# Side-chain replacements in a nanobody directed at an archaeal PIN domain

A protein surface that mixes hydrophobic and charged side chains poses a double problem: a binder must cover the nonpolar patches closely without burying charges that have no partner. The site studied here, a largely helical face of an archaeal PIN domain-containing protein, was of this kind. All structures and binding changes below were predicted computationally, not observed experimentally.

Target sequence: MIAIDASALACFLLKEEGWREVGEALKEGALSPDLVLKEVSNAILKRFRRGEMSKEEVDAALQALSALTGRALKVEEETKYVEEAIKVAMDRGLTVFDAVYIVFSKGKNLRLMTADDRQAKAASEEGVEVRLIQAKR

Starting nanobody (VHH): QVQLVESGGGLVQAGGSLRLSCAASGFNLLDYIVAWYRQAPGKEREWVAAIVPVLDLSKYADSVKGRFTISRDNAKNTVYLQMNSLKPEDTAVYYCYVYGRGTYWGQGTQVTVSA

This is the structural model for those sequences.
């Protein structure tokens, strides 16, 4: 069981470098704040607007996200982590969004899987064990 | 060369069943998201079902939920759509769609459900 952020989840859905490692973690079960659904959806939308994905590619990625949610990926309401996340964000110079994943991972006593080097560094500084996926964006 | 071949369409009476196949060559379907779409005459193409083969997880449009089942056979590099309790409104050309490090469409297979 591992916590996962939007960068790693997007890596799987978009089949970017390292996606198979994320797939193995999803087979074992992953947890995340429900914020992850909005962030991944927004990342996909940005690619579409840049002309990097067709409408069908967006639809396929979002249907895959829907298929794994509630099964391979379990989500929890982010709202109960926001107050602690604000404190961590202030202390570490993070966005509240990034801090929520760290606080969530810490509260669950789980490693955090991420494809973002800055997220990995910040999580380690907060005492969260990290699984960094080497994916290019 | 990459190919997707749909088969299994045909004419069936309402309440009947058909099984569609989408066979891939030139790539491994496990590495992709696989979906079925359909397009009835004069309508926009609509999503029907999807599978994430590496996770063996599937999702269905509300209109087919409980009647259609998507599945896979890795040894044959094939995805199936089992269509049960067919209705006239299921009449359409059914397309296999594959998304991953590239995207591919099949040519489609006609399904006609008579009253």
């Amino acid at each position: 069981m591992i916590a996962i952020d939007a960068s790693a989840l997007a890596c799987f859905l978009l089949k970017e470098e390292g996606w198979r490692e994320v797939g193995e973690a999803l087979k074992e079960g992953a947890l995340s704040p429900d914020l992850v659904l909005k962030e991944v959806s927004n990342a996909i939308l940005k690619r579409f607007r840049r002309g990097e994905m067709s409408k069908e590619e967006v639809d396929a990625a979002l249907q895959a996200l829907s298929a794994l949610t509630g099964r391979a990926l379990k989500v929890e309401e982010e709202t109960k982590y926001v107050e602690e996340a604000i404190k961590v964000a202030m202390d570490r110079g993070l966005t509240v969004f990034d801090a929520v994943y760290i606080v969530f991972s810490k509260g669950k006593n789980l490693r955090l899987m991420t494809a973002d080097d800055r997220q990995a560094k910040a999580a380690s500084e907060e005492g969260v064990e990290v699984r960094l996926i080497q994916a290019k964006r | 060369q990459v190919q997707l071949v749909e088969s299994g369409g045909g004419l069936v009476q309402a309440g009947g069943s058909l099984r569609l196949s989408c066979a891939a060559s030139g790539f491994n379907l496990l590495d992709y998201i696989v979906a079925w779409y359909r397009q009835a005459p004069g309508k926009e193409r609509e999503w029907v079902a999807a599978i994430v083969p590496v996770l063996d997880l599937s999702k269905y449009a509300d209109s087919v939920k409980g009647r259609f089942t998507i599945s896979r056979d890795n040894a044959k590099n094939t995805v199936y759509l089992q269509m049960n309790s067919l209705k006239p409104e299921d009449t359409a050309v059914y397309y296999c769609y594959v998304y991953g490090r590239g995207t591919y469409w099949g040519q489609g297979t006609q399904v006609t459900v008579s009253a």

Residues are numbered sequentially along each chain, not by an antibody scheme. Each trial modified the best design so far, called the baseline, and was compared with it.

## CDR contacts with the hydrophobic patch and its basic rim

In trial 1, D31T made the nanobody a far poorer predicted binder than the baseline. In CDR1, D31 had rested against target W19 and formed a salt bridge with target R20. The variant could not be placed reliably, perhaps because threonine is neutral and branches close to the backbone.

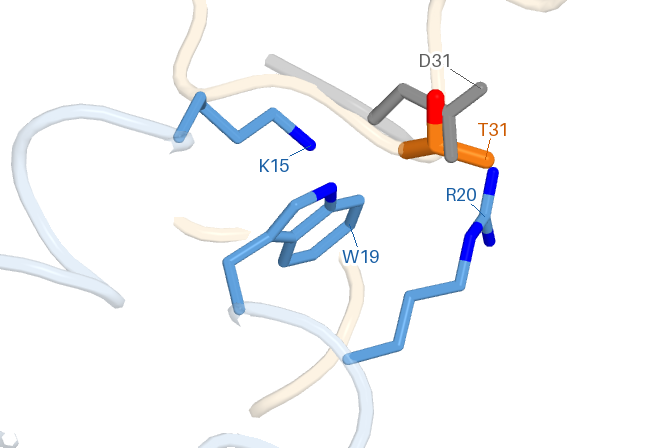
D31T near target K15, W19 and R20, with the old side chain in gray, the new one in orange and target residues in blue. The close-ups each come from a single predicted structure, whose polar contacts are dashed; only those that persist from model to model count as bonds in the text.

The V52I/G100I variant of trial 2 appeared, in the model, to bind much less strongly. V52 in CDR2 had contacted target F12 and A64, while G100 in CDR3 only grazed target K15. Both replacements added bulk, but with no dependable structure, neither could be singled out.

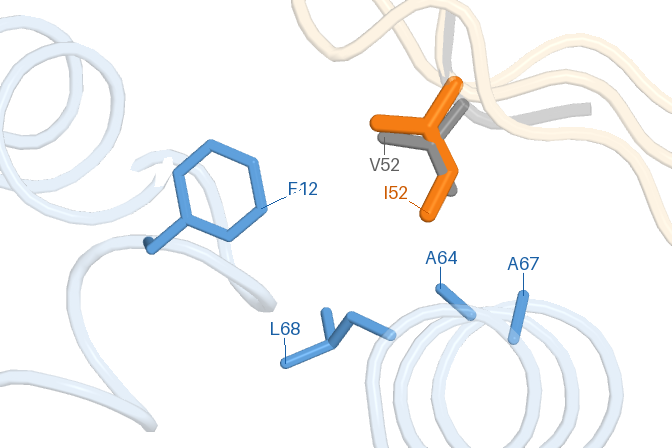
V52I with target F12, A64, A67 and L68.

Trial 3 assessed G100Y alone, and predicted binding was far weaker than the baseline's. The binding geometry was again uncertain. Since the glycine had hardly touched the target, its small size or backbone freedom may have been what mattered.

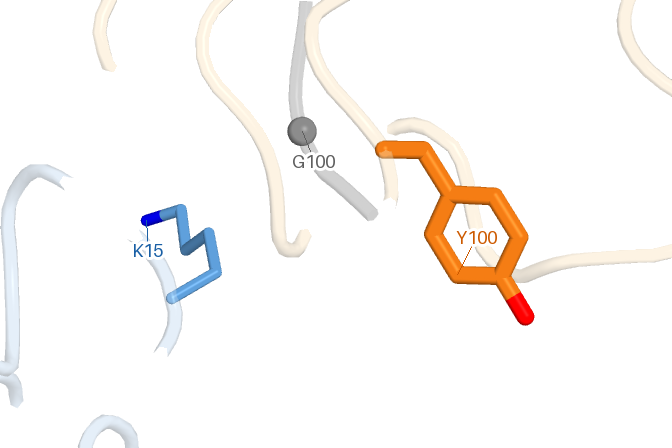
G100Y beside target K15.

The model indicated that L55V, in trial 4, greatly strengthened the interface, and it became the baseline. This CDR2 position kept its contacts with target L26, K27 and L68 but left target F12. Binder P53 and V54 now reached target W19, and binder Y32 met target K15, although binder L57 lost target A67 and binder Y97 lost a hydrogen bond. The shorter side chain probably let the loop settle more favorably.

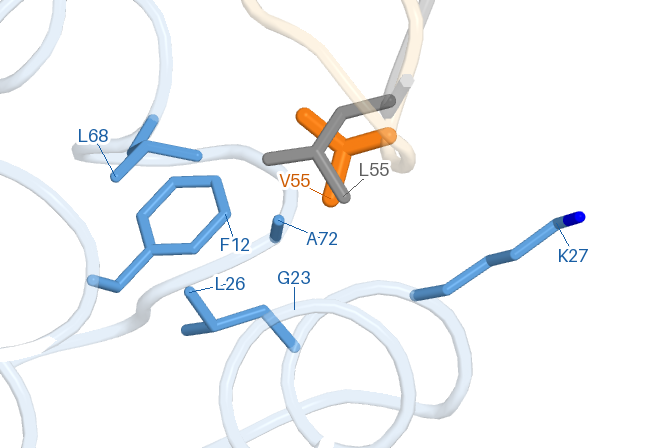
L55V among target F12, G23, L26, K27, L68 and A72.

Predicted affinity decreased following I33T in trial 5. Isoleucine, in CDR1, had lain against target A60 and A64, which threonine scarcely reached. Binder W47 gained a hydrogen bond to target Q63, but binder Y99 lost its packing against target M53 and E57. A hydroxyl group was plausibly a poor match for the alanine methyl groups.

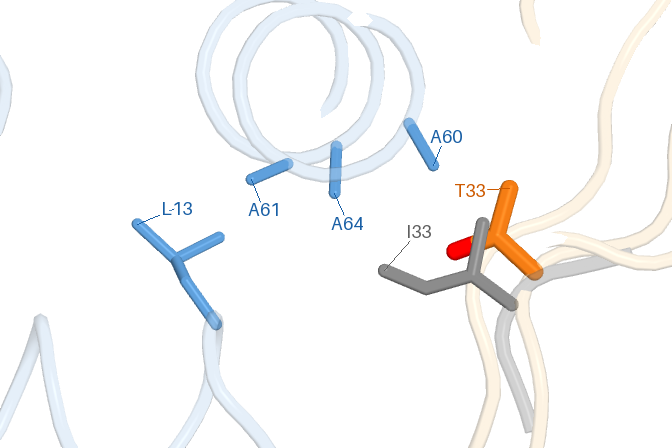
I33T with target L13, A60, A61 and A64.

In trial 6, I33V/V55L gave a far poorer predicted binder. No trustworthy complex emerged to show what became of the contacts with target A60, A64, L26, K27 and L68. Restoring leucine reversed the replacement of trial 4, making it the likelier cause, though I33V was not tested separately.

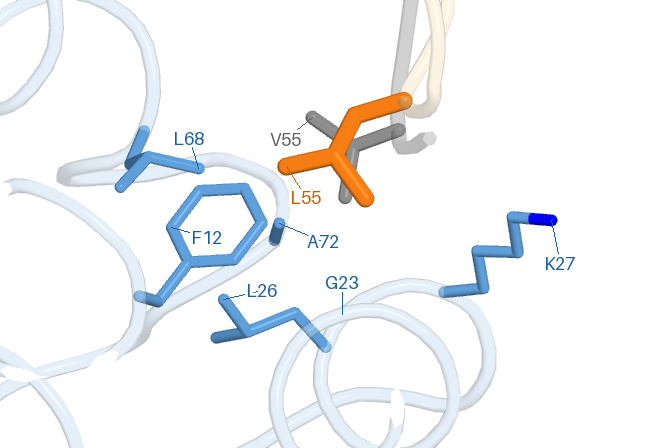
V55L among target F12, G23, L26, K27, L68 and A72.

The D31Q variant of trial 7 was predicted to bind less strongly. Glutamine stayed against target W19 and added a backbone hydrogen bond to target K15, but offered target R20 only a neutral hydrogen bond in place of the salt bridge. Together with D31T, this suggested that the negative charge mattered.

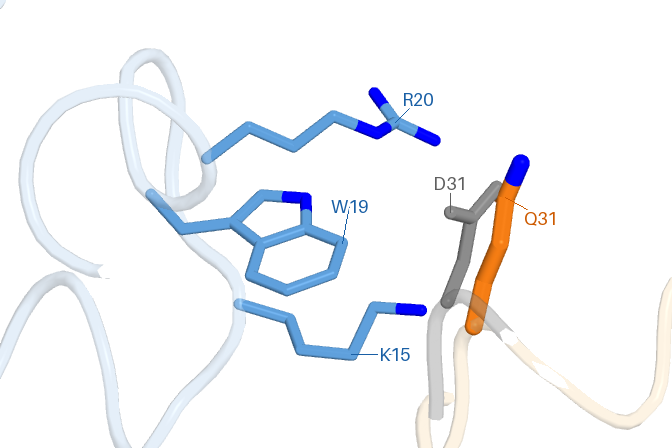
D31Q near target K15, W19 and R20.

For P53T/G100R, assessed in trial 8, computed binding was much weaker. Threonine lost the proline's contact with target W19, while binder V54 left target G23 and E24 and binder V55 left target L68. Arginine reached target K15, bringing like charges together. Either replacement could have contributed.

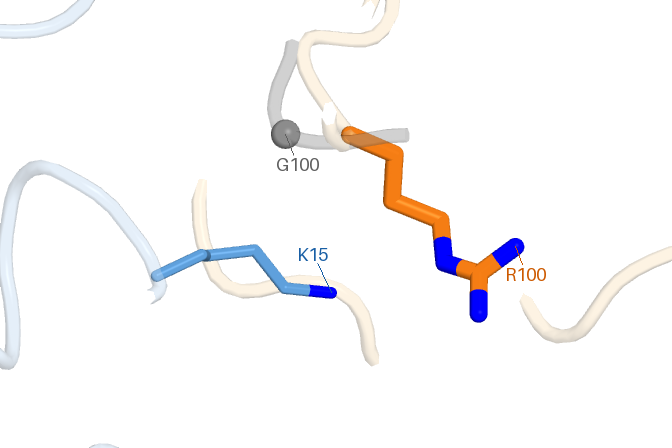
G100R beside target K15.

According to the model, P53A alone greatly weakened the interface in trial 9. Alanine made no lasting contact with target W19. Binder V54 again lost target E24 and V55 lost target L68, although binder Y99 gained target A61. Proline probably both covered the tryptophan and held CDR2 in shape.

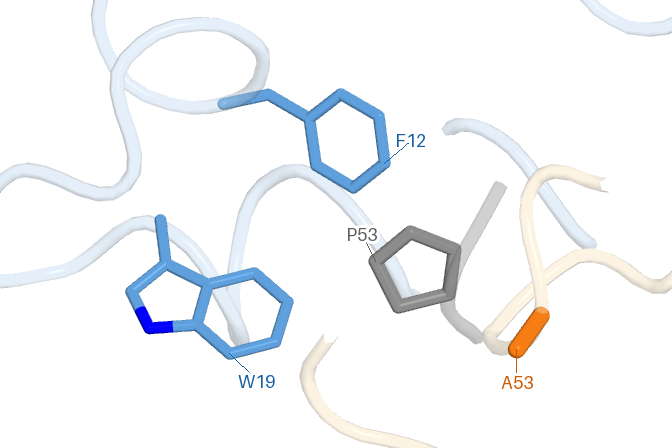
P53A with target F12 and W19.

## The acidic edge and the CDR2 loop

Predicted affinity increased following T103S in trial 10, and this variant became the baseline. Threonine in CDR3 had made no persistent target contact, whereas serine lay against target E57 and hydrogen-bonded to it. Removing the methyl group may have freed the hydroxyl to approach the glutamate. Binder L57 lost a contact with target A72.

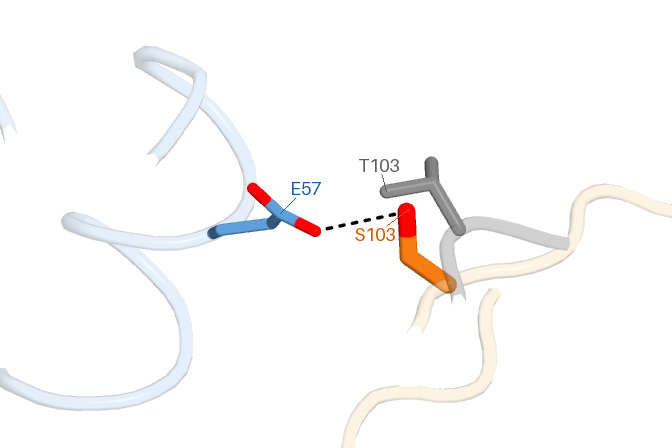
T103S beside target E57.

In trial 11, L57R/S58G made the nanobody a much poorer predicted binder. In CDR2, L57 had contacted target L68 and R71, and the backbone of S58 had hydrogen-bonded to that arginine. The variant had no reliable placement. Charge repulsion from the new arginine and extra flexibility from the glycine were both possible causes.

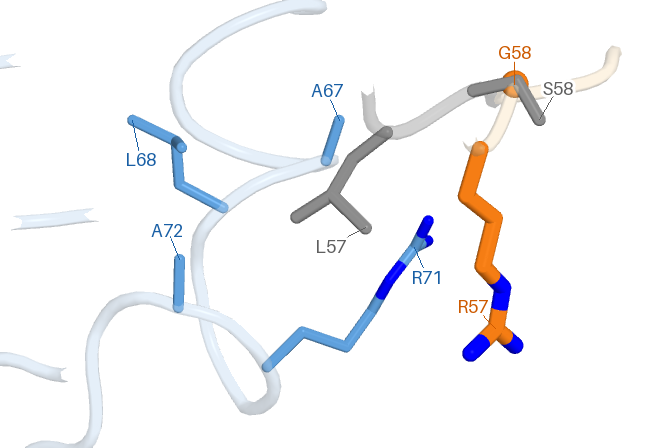
L57R/S58G laid onto the earlier design's pose, with target A67, L68, R71 and A72.

The V55F variant of trial 12 appeared to bind far less strongly in the model. Phenylalanine kept target L26, K27 and L68 and added A72, but neighboring binder V54 moved from target G23 and E24 to K27, and binder P53 met target F12. As with leucine, a larger side chain seemed to displace the loop.

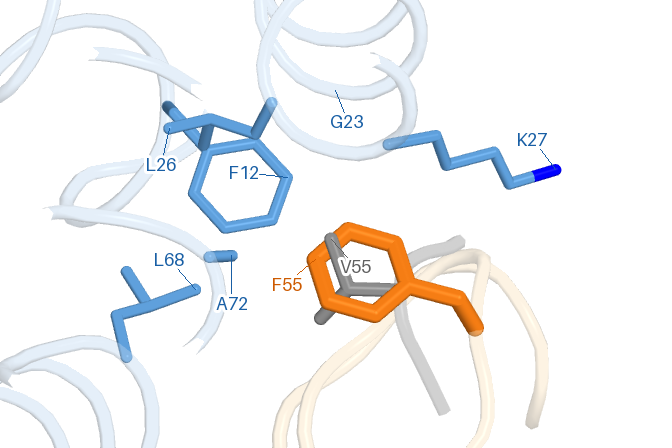
V55F among target F12, G23, L26, K27, L68 and A72.

Trial 13 examined P53I, whose predicted binding was weaker than the baseline's. Isoleucine did not hold the contact with target W19, and binder V54 exchanged target W19, G23 and E24 for F12. New contacts elsewhere, including a hydrogen bond from binder Y99 to the target L13 backbone, did not compensate. Hydrophobicity alone apparently could not replace proline's ring.

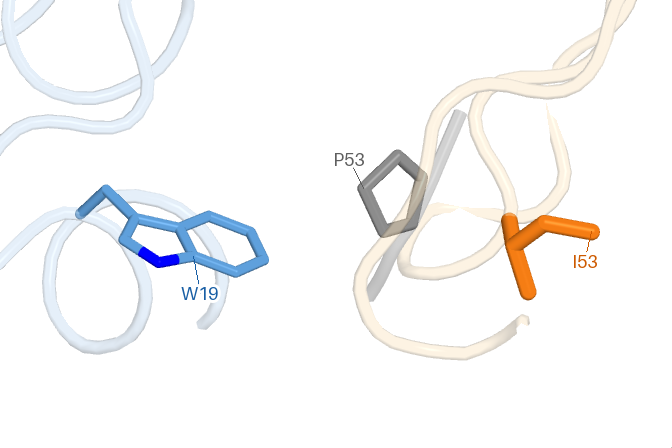
P53I beside target W19.

## CDR3 and its neighbors along the target helices

The model indicated that G100L weakened the interface in trial 14. Glycine had brushed target K15, but leucine found no stable partner, and binder S103 left target E57 to hydrogen-bond with target S54. The cost therefore seemed indirect, arising from a rearranged CDR3.

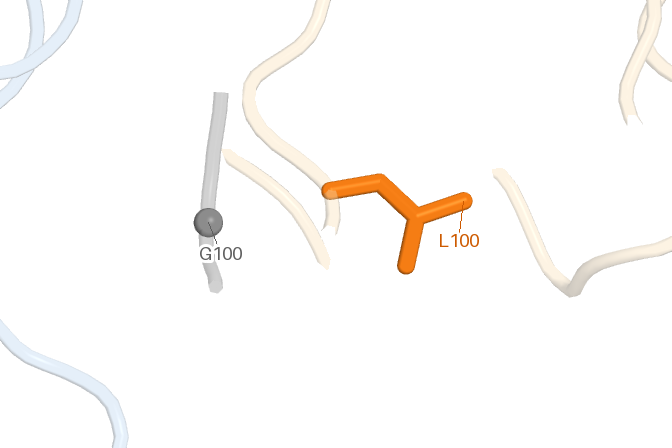
G100L with the old binder laid onto the new pose, where no target residue is close enough to be drawn.

Following I33V/G102S in trial 15, predicted affinity increased, and both replacements entered the baseline. Isoleucine had contacted target A64, whereas valine only skimmed target K15, A60 and A64. In CDR3, serine lost the glycine's marginal contact with target E57. Binder Y99 gained a hydrogen bond to the target L13 backbone, but that bond had also appeared with P53I. The contacts did not clearly explain the gain, and neither replacement could be credited alone.

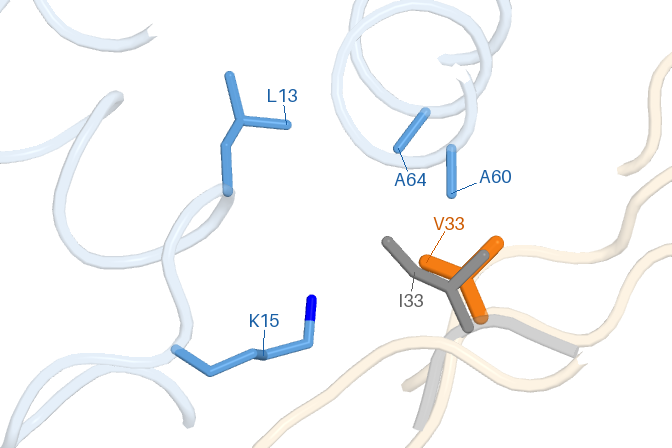
I33V with target L13, K15, A60 and A64.

In trial 16, Y99Q produced a far poorer predicted binder. Tyrosine in CDR3 had bonded to the target L13 backbone while lying against target M53, E57, A60 and A61. Glutamine kept only the packing on A60 and hydrogen-bonded to the E57 backbone instead. Contacts gained elsewhere, with target K15 and A67, apparently could not offset the lost ring.

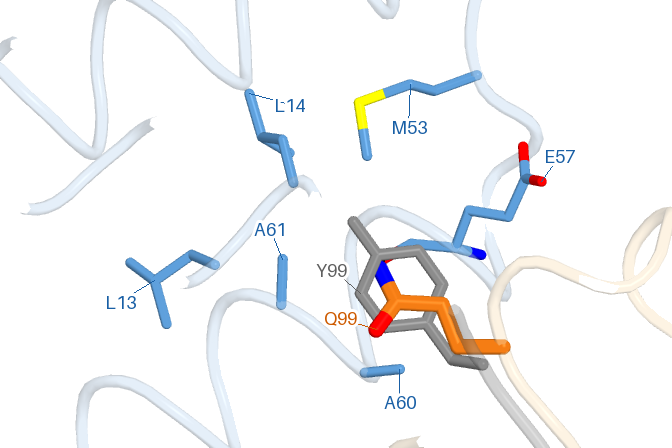
Y99Q among target L13, L14, M53, E57, A60 and A61.

The K59R/G100S variant of trial 17 was computed to bind less strongly. In CDR2, arginine still lay against target S66 and A67, but its hydrogen bond went to Q63 instead of S66. Serine left target K15 and grazed target S54, E56 and E57. Despite some new contacts, binder Y37, Y97 and Y99 lost their hydrogen bonds to the target. The effects of the two replacements could not be separated.

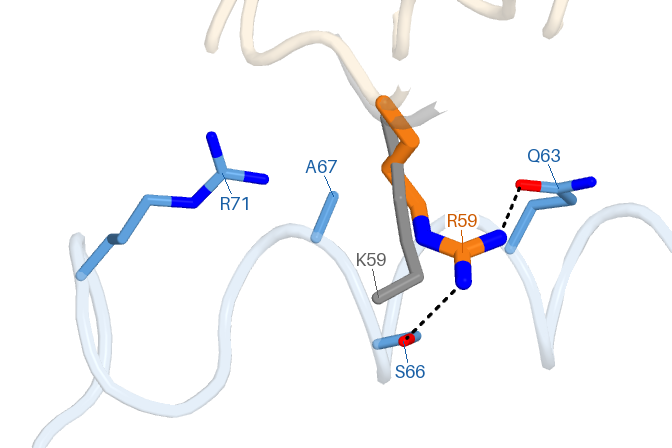
K59R with target Q63, S66, A67 and R71.

Trial 18 assessed Y99W, and predicted binding was much weaker than the baseline's. Tryptophan retained target M53, E57, A60 and A61 and added packing against L13 and L14, but lost the hydrogen bond to the L13 backbone. Taken with Y99Q, this suggested that the position needed both tyrosine's ring size and its hydroxyl.

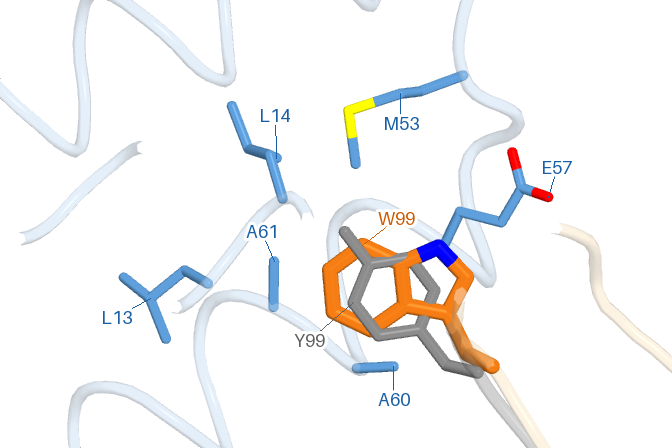
Y99W among target L13, L14, M53, E57, A60 and A61.

## The complete interface

The best design came from trial 15 and carried I33V/L55V/G102S/T103S. It was predicted to bind far better than the starting nanobody, with a confidently modelled interface.

Final sequence: QVQLVESGGGLVQAGGSLRLSCAASGFNLLDYVVAWYRQAPGKEREWVAAIVPVVDLSKYADSVKGRFTISRDNAKNTVYLQMNSLKPEDTAVYYCYVYGRSSYWGQGTQVTVSA

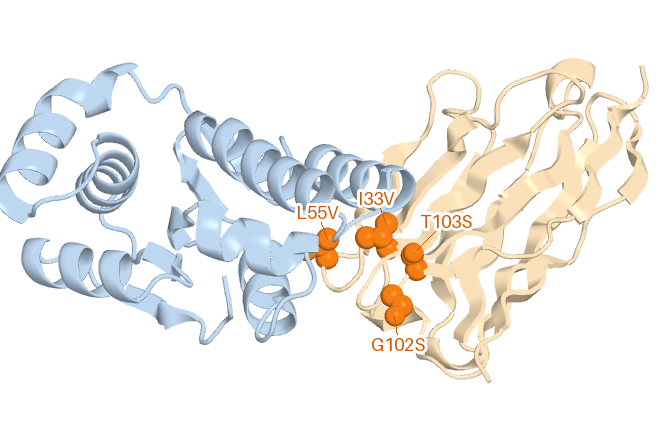
The whole final complex, with the target in pale blue, the binder in pale orange and side chains that differ from the start as orange spheres.

The predictions favored a compact, hydrophobic CDR2: binder V52 against target F12 and A64, proline at 53 against target W19, V54 along target W19 to E24, and valine at 55 against target L26, K27 and L68. At the polar margins, they favored aspartate at binder 31 for target R20 and serine at 103 for target E57. Tyrosine was preferred at binder 99, where it combined packing with a backbone hydrogen bond, and a nonpolar residue at 33.

Binder L57, S58 and K59 covered target S66 to R71 but were altered only in paired replacements. Binder Y37, W47, Y97 and W105 engaged target E56, E57, D59 and Q63 and were never varied.

The predictions disfavored neutralizing binder position 31, placing a hydroxyl at 33, enlarging 55, or replacing P53 or Y99. Every variant that gave up G100 also fared worse, so glycine was favored there even though it hardly touched the target.